# Designing a minibinder against an HTH gntR-type domain-containing protein

Our target is an HTH gntR-type domain-containing protein from Alphaproteobacteria.

Target sequence: MDLKQDIRESLARRRQRPLVLEVRDALEEMILIGEIAAGERLNEAALAEQLGVSRGPVREAARSLEREGLVEAVANEGVYVRRLSPRDGLELYDLRAMIAGYLCAAVAEAGDPEIALELQDFHAAMGRAMEAGAEAEYFDLNLAFHDRIAEAAGLPRARALYVSLGKEVRLMRLKVLTGPEALRQSYREHARIVEAIAVGDGEGARTAGAAHHASGKKRLLDRLRQEGGACHAPAGHAVPAPGEGRAVEPKTDLGRIT

Starting minibinder: MKKINIDDDDDFQYLIKRFKLPPEFFESIIKYLSKNKKVTLRDILKALYKFTELVKSDPKLKNMPKEDKKELLKKLYRILLDRYIDDDDDDDDD

Every structure here is computed, and every statement about binding is a prediction drawn from a modeled interface rather than a measurement.

## 1. L45I

We begin with L45I, in the binder's third helix, and it is predicted to strengthen binding greatly. The original leucine rests against the target's Leu117 and Gln120. Isoleucine keeps both and also reaches Ala198, on another target helix, while the binder's neighboring Lys46 settles against the target's Leu117.

Notice how small the change is. Leucine and isoleucine have the same atoms, but isoleucine branches closer to the backbone, so the gain probably comes from a better fit of shape. This mutant becomes the best design so far.

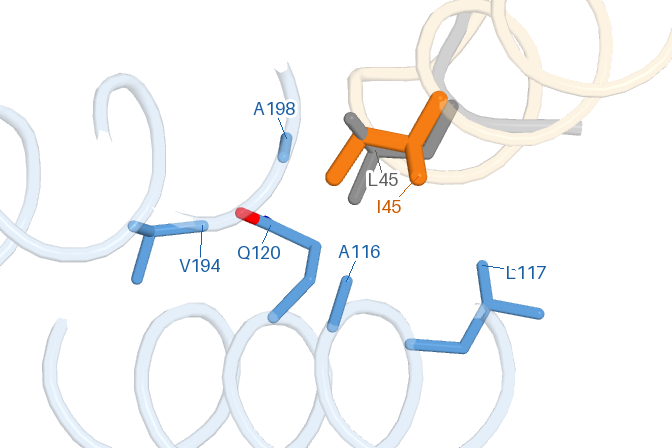
The L45I replacement, with the old side chain in gray, the new one in orange, and target residues including Leu117, Gln120 and Ala198 in blue. Each close-up shows one of several predicted models, with close polar atoms joined by dashes; some don't hold up in repeat predictions, and the text doesn't count them.

## 2. I45A and L73P

Next we pair I45A with L73P, in the binder's fourth helix, and the mutant ranks far worse. Before, Ile45 meets the target's Leu117, Gln120 and Ala198, and Leu73 meets its Val199. Afterward, the binder cannot be placed reliably, so we have no new contacts to read.

Alanine removes most of a well-connected side chain, and proline, lacking a backbone amide hydrogen, tends to break helices. Either could be responsible, and we keep neither.

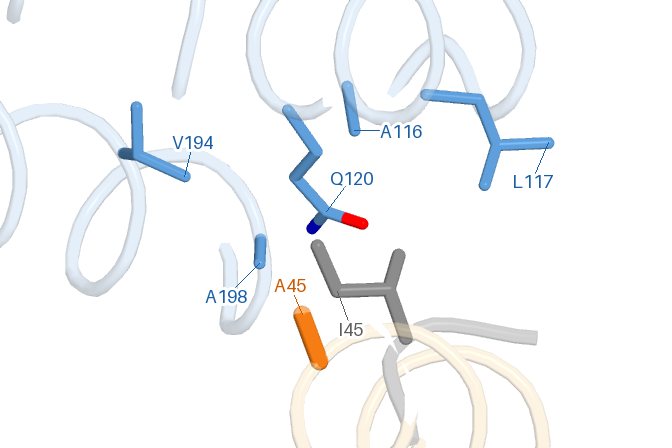
The I45A replacement, shown with target residues including Leu117, Gln120 and Ala198.

## 3. L48P and K70R

Combining L48P in the third helix with K70R in the fourth is predicted to weaken binding sharply. The binder's Leu48 only grazes the target's Ala198 and Val199, while Lys70 lies against the target's Asp201 and forms a salt bridge with it. In the mutant, the binder sits in a different pose, and neither new residue holds a consistent contact.

Arginine preserves the positive charge, so I would suspect the proline of distorting its helix, though the pair does not let us separate them. Both are dropped.

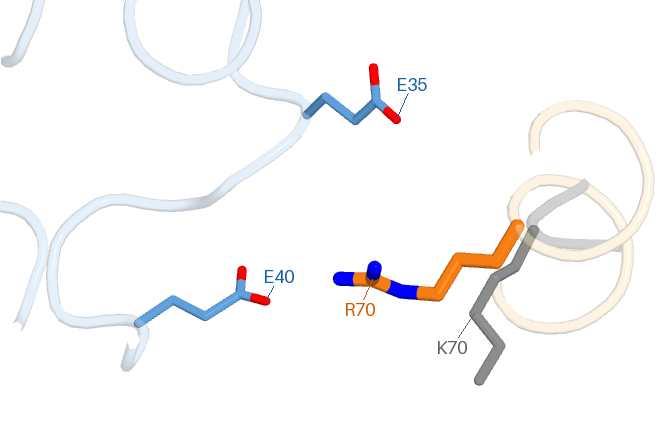
The K70R replacement, with the old binder laid onto the new pose and the target's Glu35 and Glu40 drawn.

## 4. K70I and D92L

With K70I and D92L together, the design ranks better. Isoleucine at binder position 70 gives up lysine's salt bridge and instead lies against the target's loop residues Gly200 and Asp201. In the binder's acidic tail, Asp92 has no lasting contact, and the leucine that replaces it just brushes the target's Arg188. The binder's Lys74 also loses some packing against Asp201, though their salt bridge survives.

So the salt bridge from position 70 appears dispensable, perhaps because exposed charges are already well satisfied by water. We cannot credit either replacement alone, and both go into the best design so far.

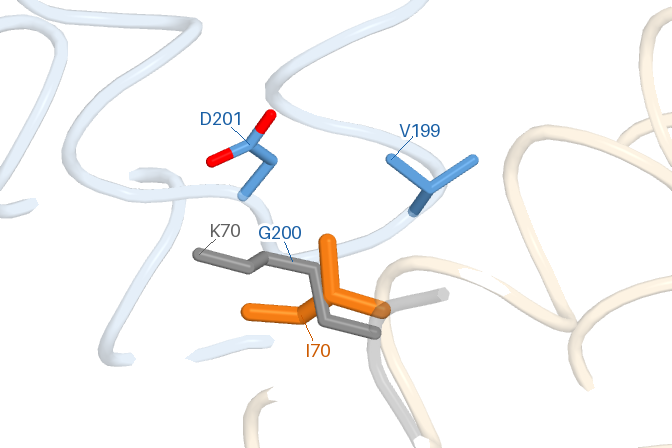
The K70I replacement beside the target's Val199, Gly200 and Asp201.

## 5. Y49V

Now take Y49V, in the binder's third helix, which is predicted to weaken binding. Tyrosine spans the target's Pro113 and Ala116. Valine reaches only Pro113, and the pose shifts.

A flat aromatic ring makes a good partner for a proline ring, and valine is probably too short to cover the same surface. Tyrosine stays.

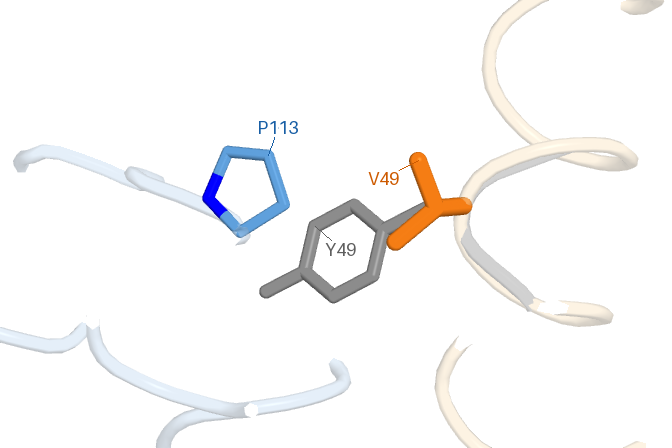
The Y49V replacement near the target's Pro113, with the old binder laid onto the new pose.

## 6. L73A

L73A leaves the ranking essentially unchanged. Alanine still touches the target's Val199, as leucine does, and the binder's Leu48 now leans on that valine too, which may make up for the lost bulk.

Position 73, then, does not seem to need a large side chain. That suggests the second mutant suffers from the proline itself or from losing Ile45, more than from losing this leucine. With nothing gained, we retain Leu73.

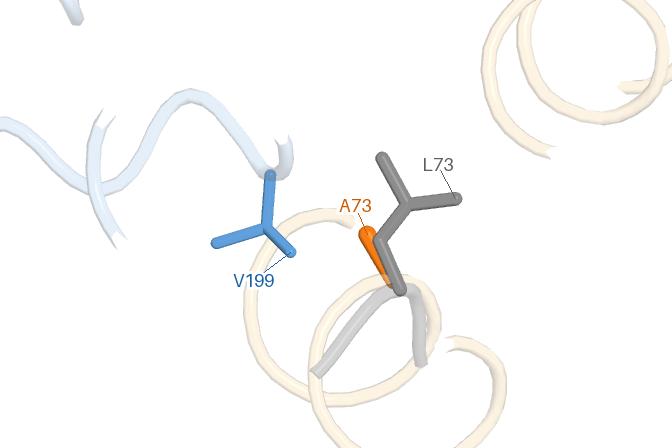
The L73A replacement next to the target's Val199.

## 7. Y49F

For Y49F, predicted binding is about the same. Phenylalanine keeps tyrosine's contacts with the target's Pro113 and Ala116 and adds Asp112 and Ala198, yet the wider reach brings no clear benefit.

Set this beside the valine mutant, and we can infer that the ring matters while the hydroxyl is optional. The best design so far still has tyrosine.

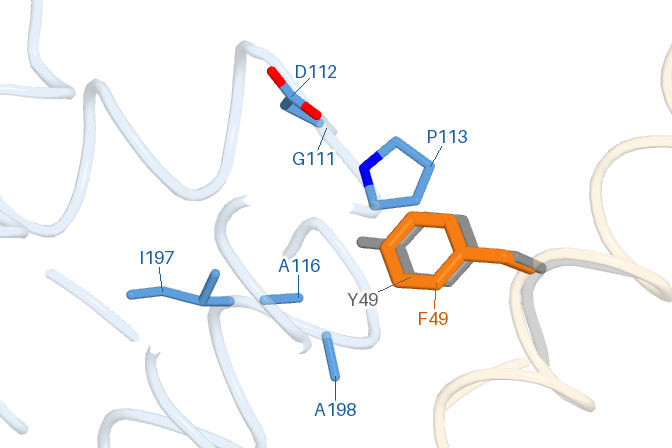
The Y49F replacement among target residues including Asp112, Pro113, Ala116 and Ala198.

## 8. R42E and I70M

The mutant carrying R42E and I70M ranks far worse. Arg42, in the binder's third helix, normally lies along the target's Leu117 and forms a salt bridge with Asp121, while Ile70 meets the target's Gly200 and Asp201. After the replacements, no dependable pose emerges.

Glutamate would put a negative charge where a positive one faces an aspartate, so repulsion is a plausible explanation. The flexible methionine may contribute as well. We discard both.

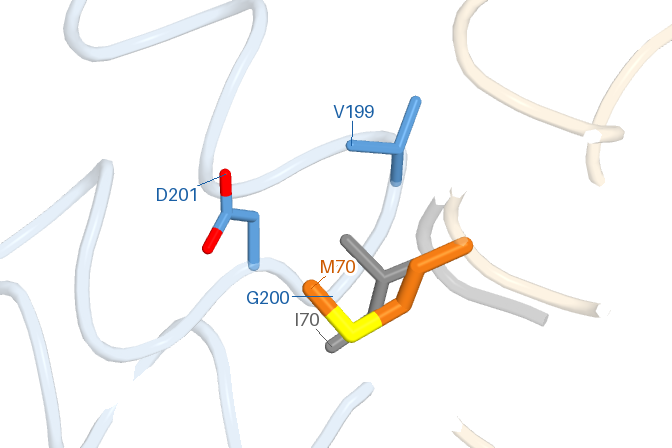
The I70M replacement, shown with the target's Val199, Gly200 and Asp201.

## 9. I70F and Y77M

A large loss of predicted binding follows I70F and Y77M, both in the binder's fourth helix. Beforehand, Ile70 sits against the target's Gly200 and Asp201, and Tyr77 against its Glu195. Again the resulting pose is too uncertain to interpret.

Phenylalanine might crowd the target's loop, or methionine might be a poor substitute for tyrosine's broad, rigid face. The contacts cannot settle that, and neither replacement is kept.

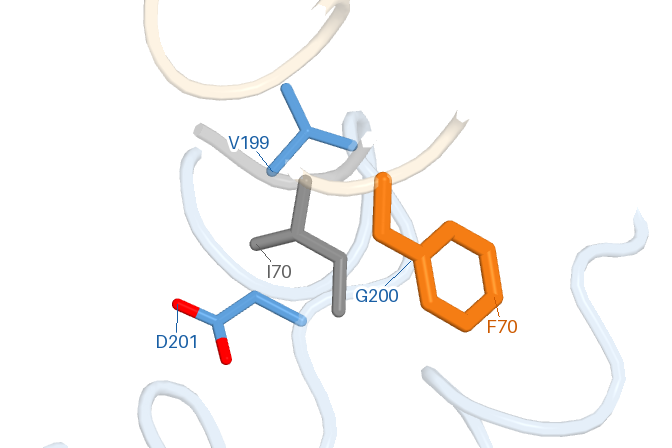
The I70F replacement, shown with the target's loop residues Gly200 and Asp201 and the adjacent Val199.

## 10. K74N

K74N, also in the fourth helix, ranks worse. Lysine does two jobs here: its hydrocarbon stem lies against the target's Val199, and its charged tip pairs with Asp201. Asparagine, shorter and neutral, makes only glancing contact with them.

The position seems to need reach, positive charge or both, so Lys74 remains.

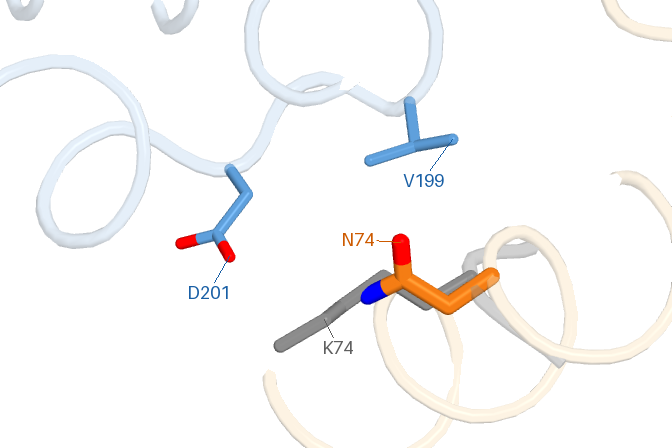
The K74N replacement facing the target's Val199 and Asp201.

## 11. Q13N, L48V, Y49F and T52R

Here we make Q13N, L48V, Y49F and T52R at once, and the combination is predicted to strengthen binding. Position 13, in the binder's first helix, has no steady role at the interface with either residue. Val48, like the leucine before it, only skims the target's Ala198 and Val199. Phe49 extends tyrosine's coverage of the target's Pro113 and Ala116 to Gly111, Asp112 and Ala198. And where Thr52 makes no lasting contact, Arg52 forms a hydrogen bond to the backbone of the target's Ala198. Meanwhile, the binder's Ile70 slips away from Gly200.

Ala198 lies near the end of a helix, where exposed carbonyls suit a positively charged donor. Since Y49F alone makes little difference, the arginine is an attractive explanation, but it is not tested by itself. All four replacements enter the best design so far.

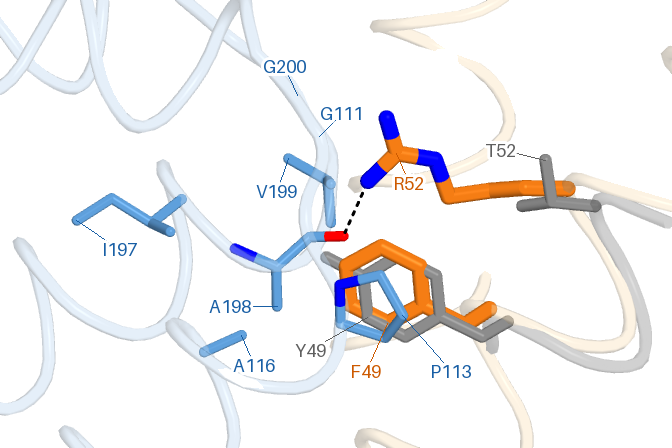
The Y49F and T52R replacements with target residues including Gly111, Pro113, Ala116 and Ala198.

## 12. I45M, R52E, D91G and D93T

Together, I45M, R52E, D91G and D93T rank worse. Met45 keeps isoleucine's target partners and adds Ala116, but Glu52 cannot donate arginine's hydrogen bond and loses steady contact. In the binder's tail, the two aspartates and their replacements make only faint contacts, near the target's Arg188 and Arg192.

Elsewhere, the binder's Ile70 regains the target's Gly200, Leu92 meets Arg192, and Asp89 makes a backbone hydrogen bond with Tyr187. Against that, the binder's Phe49 loses the target's Gly111 and Asp112, and Tyr77 loses Val199. The new contacts apparently fail to repay these losses, though we cannot blame any one replacement. None is carried forward.

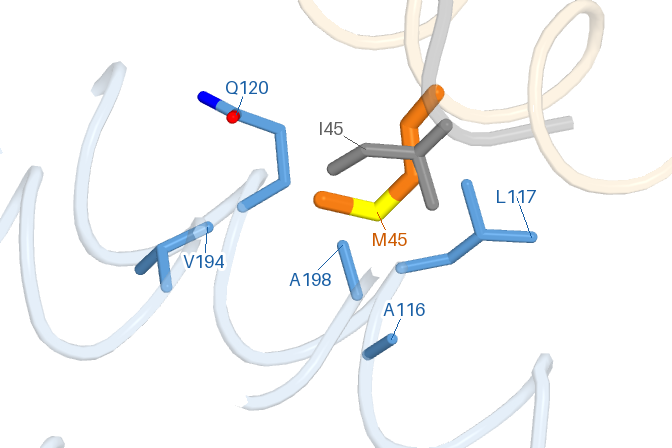
The I45M replacement among target residues including Ala116, Leu117, Gln120 and Ala198.

## 13. F49R

On its own, F49R is predicted to weaken binding greatly. Arginine forms hydrogen bonds to the target's backbone at Gly111, Ile197 and Ala198, but it abandons the ring's cover of Pro113 and Ala116, and the pose shifts. The binder's Arg42 trades the target's Asp121 for Glu114. Its Ile45 leaves Gln120 and Ala198 for Pro113, and its Leu41 picks up Leu117.

As with valine, losing the ring moves the binder, and the new hydrogen bonds do not seem to compensate. We keep phenylalanine.

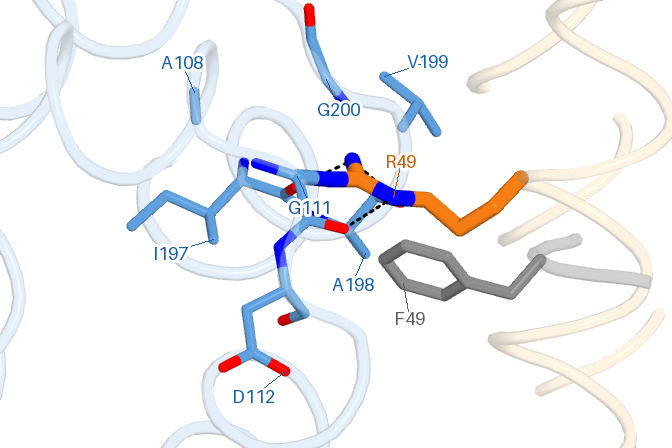
The F49R replacement with target residues including Gly111, Ile197 and Ala198.

## 14. L41F, K46R, K74L and Y77R

The set L41F, K46R, K74L and Y77R ranks far worse. In the binder's third helix, Phe41 meets the target's Gln120 just as leucine does, while Arg46 exchanges lysine's contact with Leu117 for a salt bridge to Glu114. In the fourth helix, Leu74 touches the target's Glu195 and Val199 but forfeits the salt bridge to Asp201. Arg77 pairs with Glu195 but gives up tyrosine's hold on Ala198 and Val199.

The binder's Ile45 and Arg52 also lose the target's Ala198. The new salt bridges probably cannot offset so much lost contact, although the individual effects remain unknown. We leave all four behind.

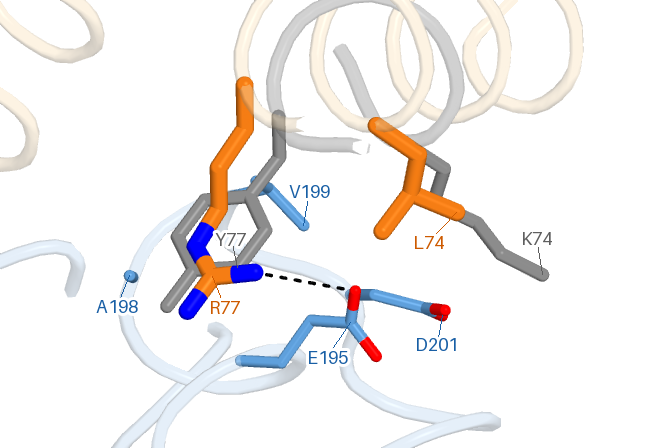
The K74L and Y77R replacements beside the target's Glu195, Ala198, Val199 and Asp201.

## What this target wants from a binder

The best design overall is mutant 11, which carries Q13N, L45I, L48V, Y49F, T52R, K70I and D92L. It ranks far better than the start, and its interface is modeled with confidence.

Final sequence: MKKINIDDDDDFNYLIKRFKLPPEFFESIIKYLSKNKKVTLRDIIKAVFKFRELVKSDPKLKNMPKEDKIELLKKLYRILLDRYIDDDDDDLDD

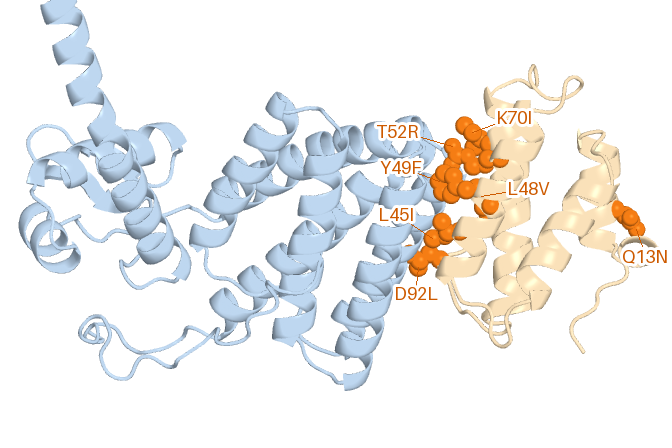
The whole final complex, with the target in pale blue, the binder in pale orange, and side chains that differ from the start as orange spheres.

So what do the predictions favor? On the binder's third helix, they favor isoleucine at 45, spanning the target's Leu117, Gln120 and Ala198, and an aromatic ring at 49, over Pro113 and Ala116. On the fourth helix, they favor lysine at 74, reaching across the target's Val199 to Asp201. Position 73 tolerates something as small as alanine.

With less certainty, because these change only in combinations, they favor binder arginines at 42, for the target's Asp121, and at 52, for the Ala198 backbone. The same caution applies to isoleucine at 70, beside Asp201, and tyrosine at 77, over Glu195, Ala198 and Val199. The binder's Arg78 and Asp94 add salt bridges to the target's Glu195 and Arg192, though neither is tested.

The mutants also suggest avoiding prolines in these helices, negative charges at binder positions 42 and 52, and any trade of the ring at 49 for a short or charged side chain. Above all, the predictions favor keeping the close fit around the target's Pro113, Leu117 and Ala198, even when giving it up would add hydrogen bonds or salt bridges.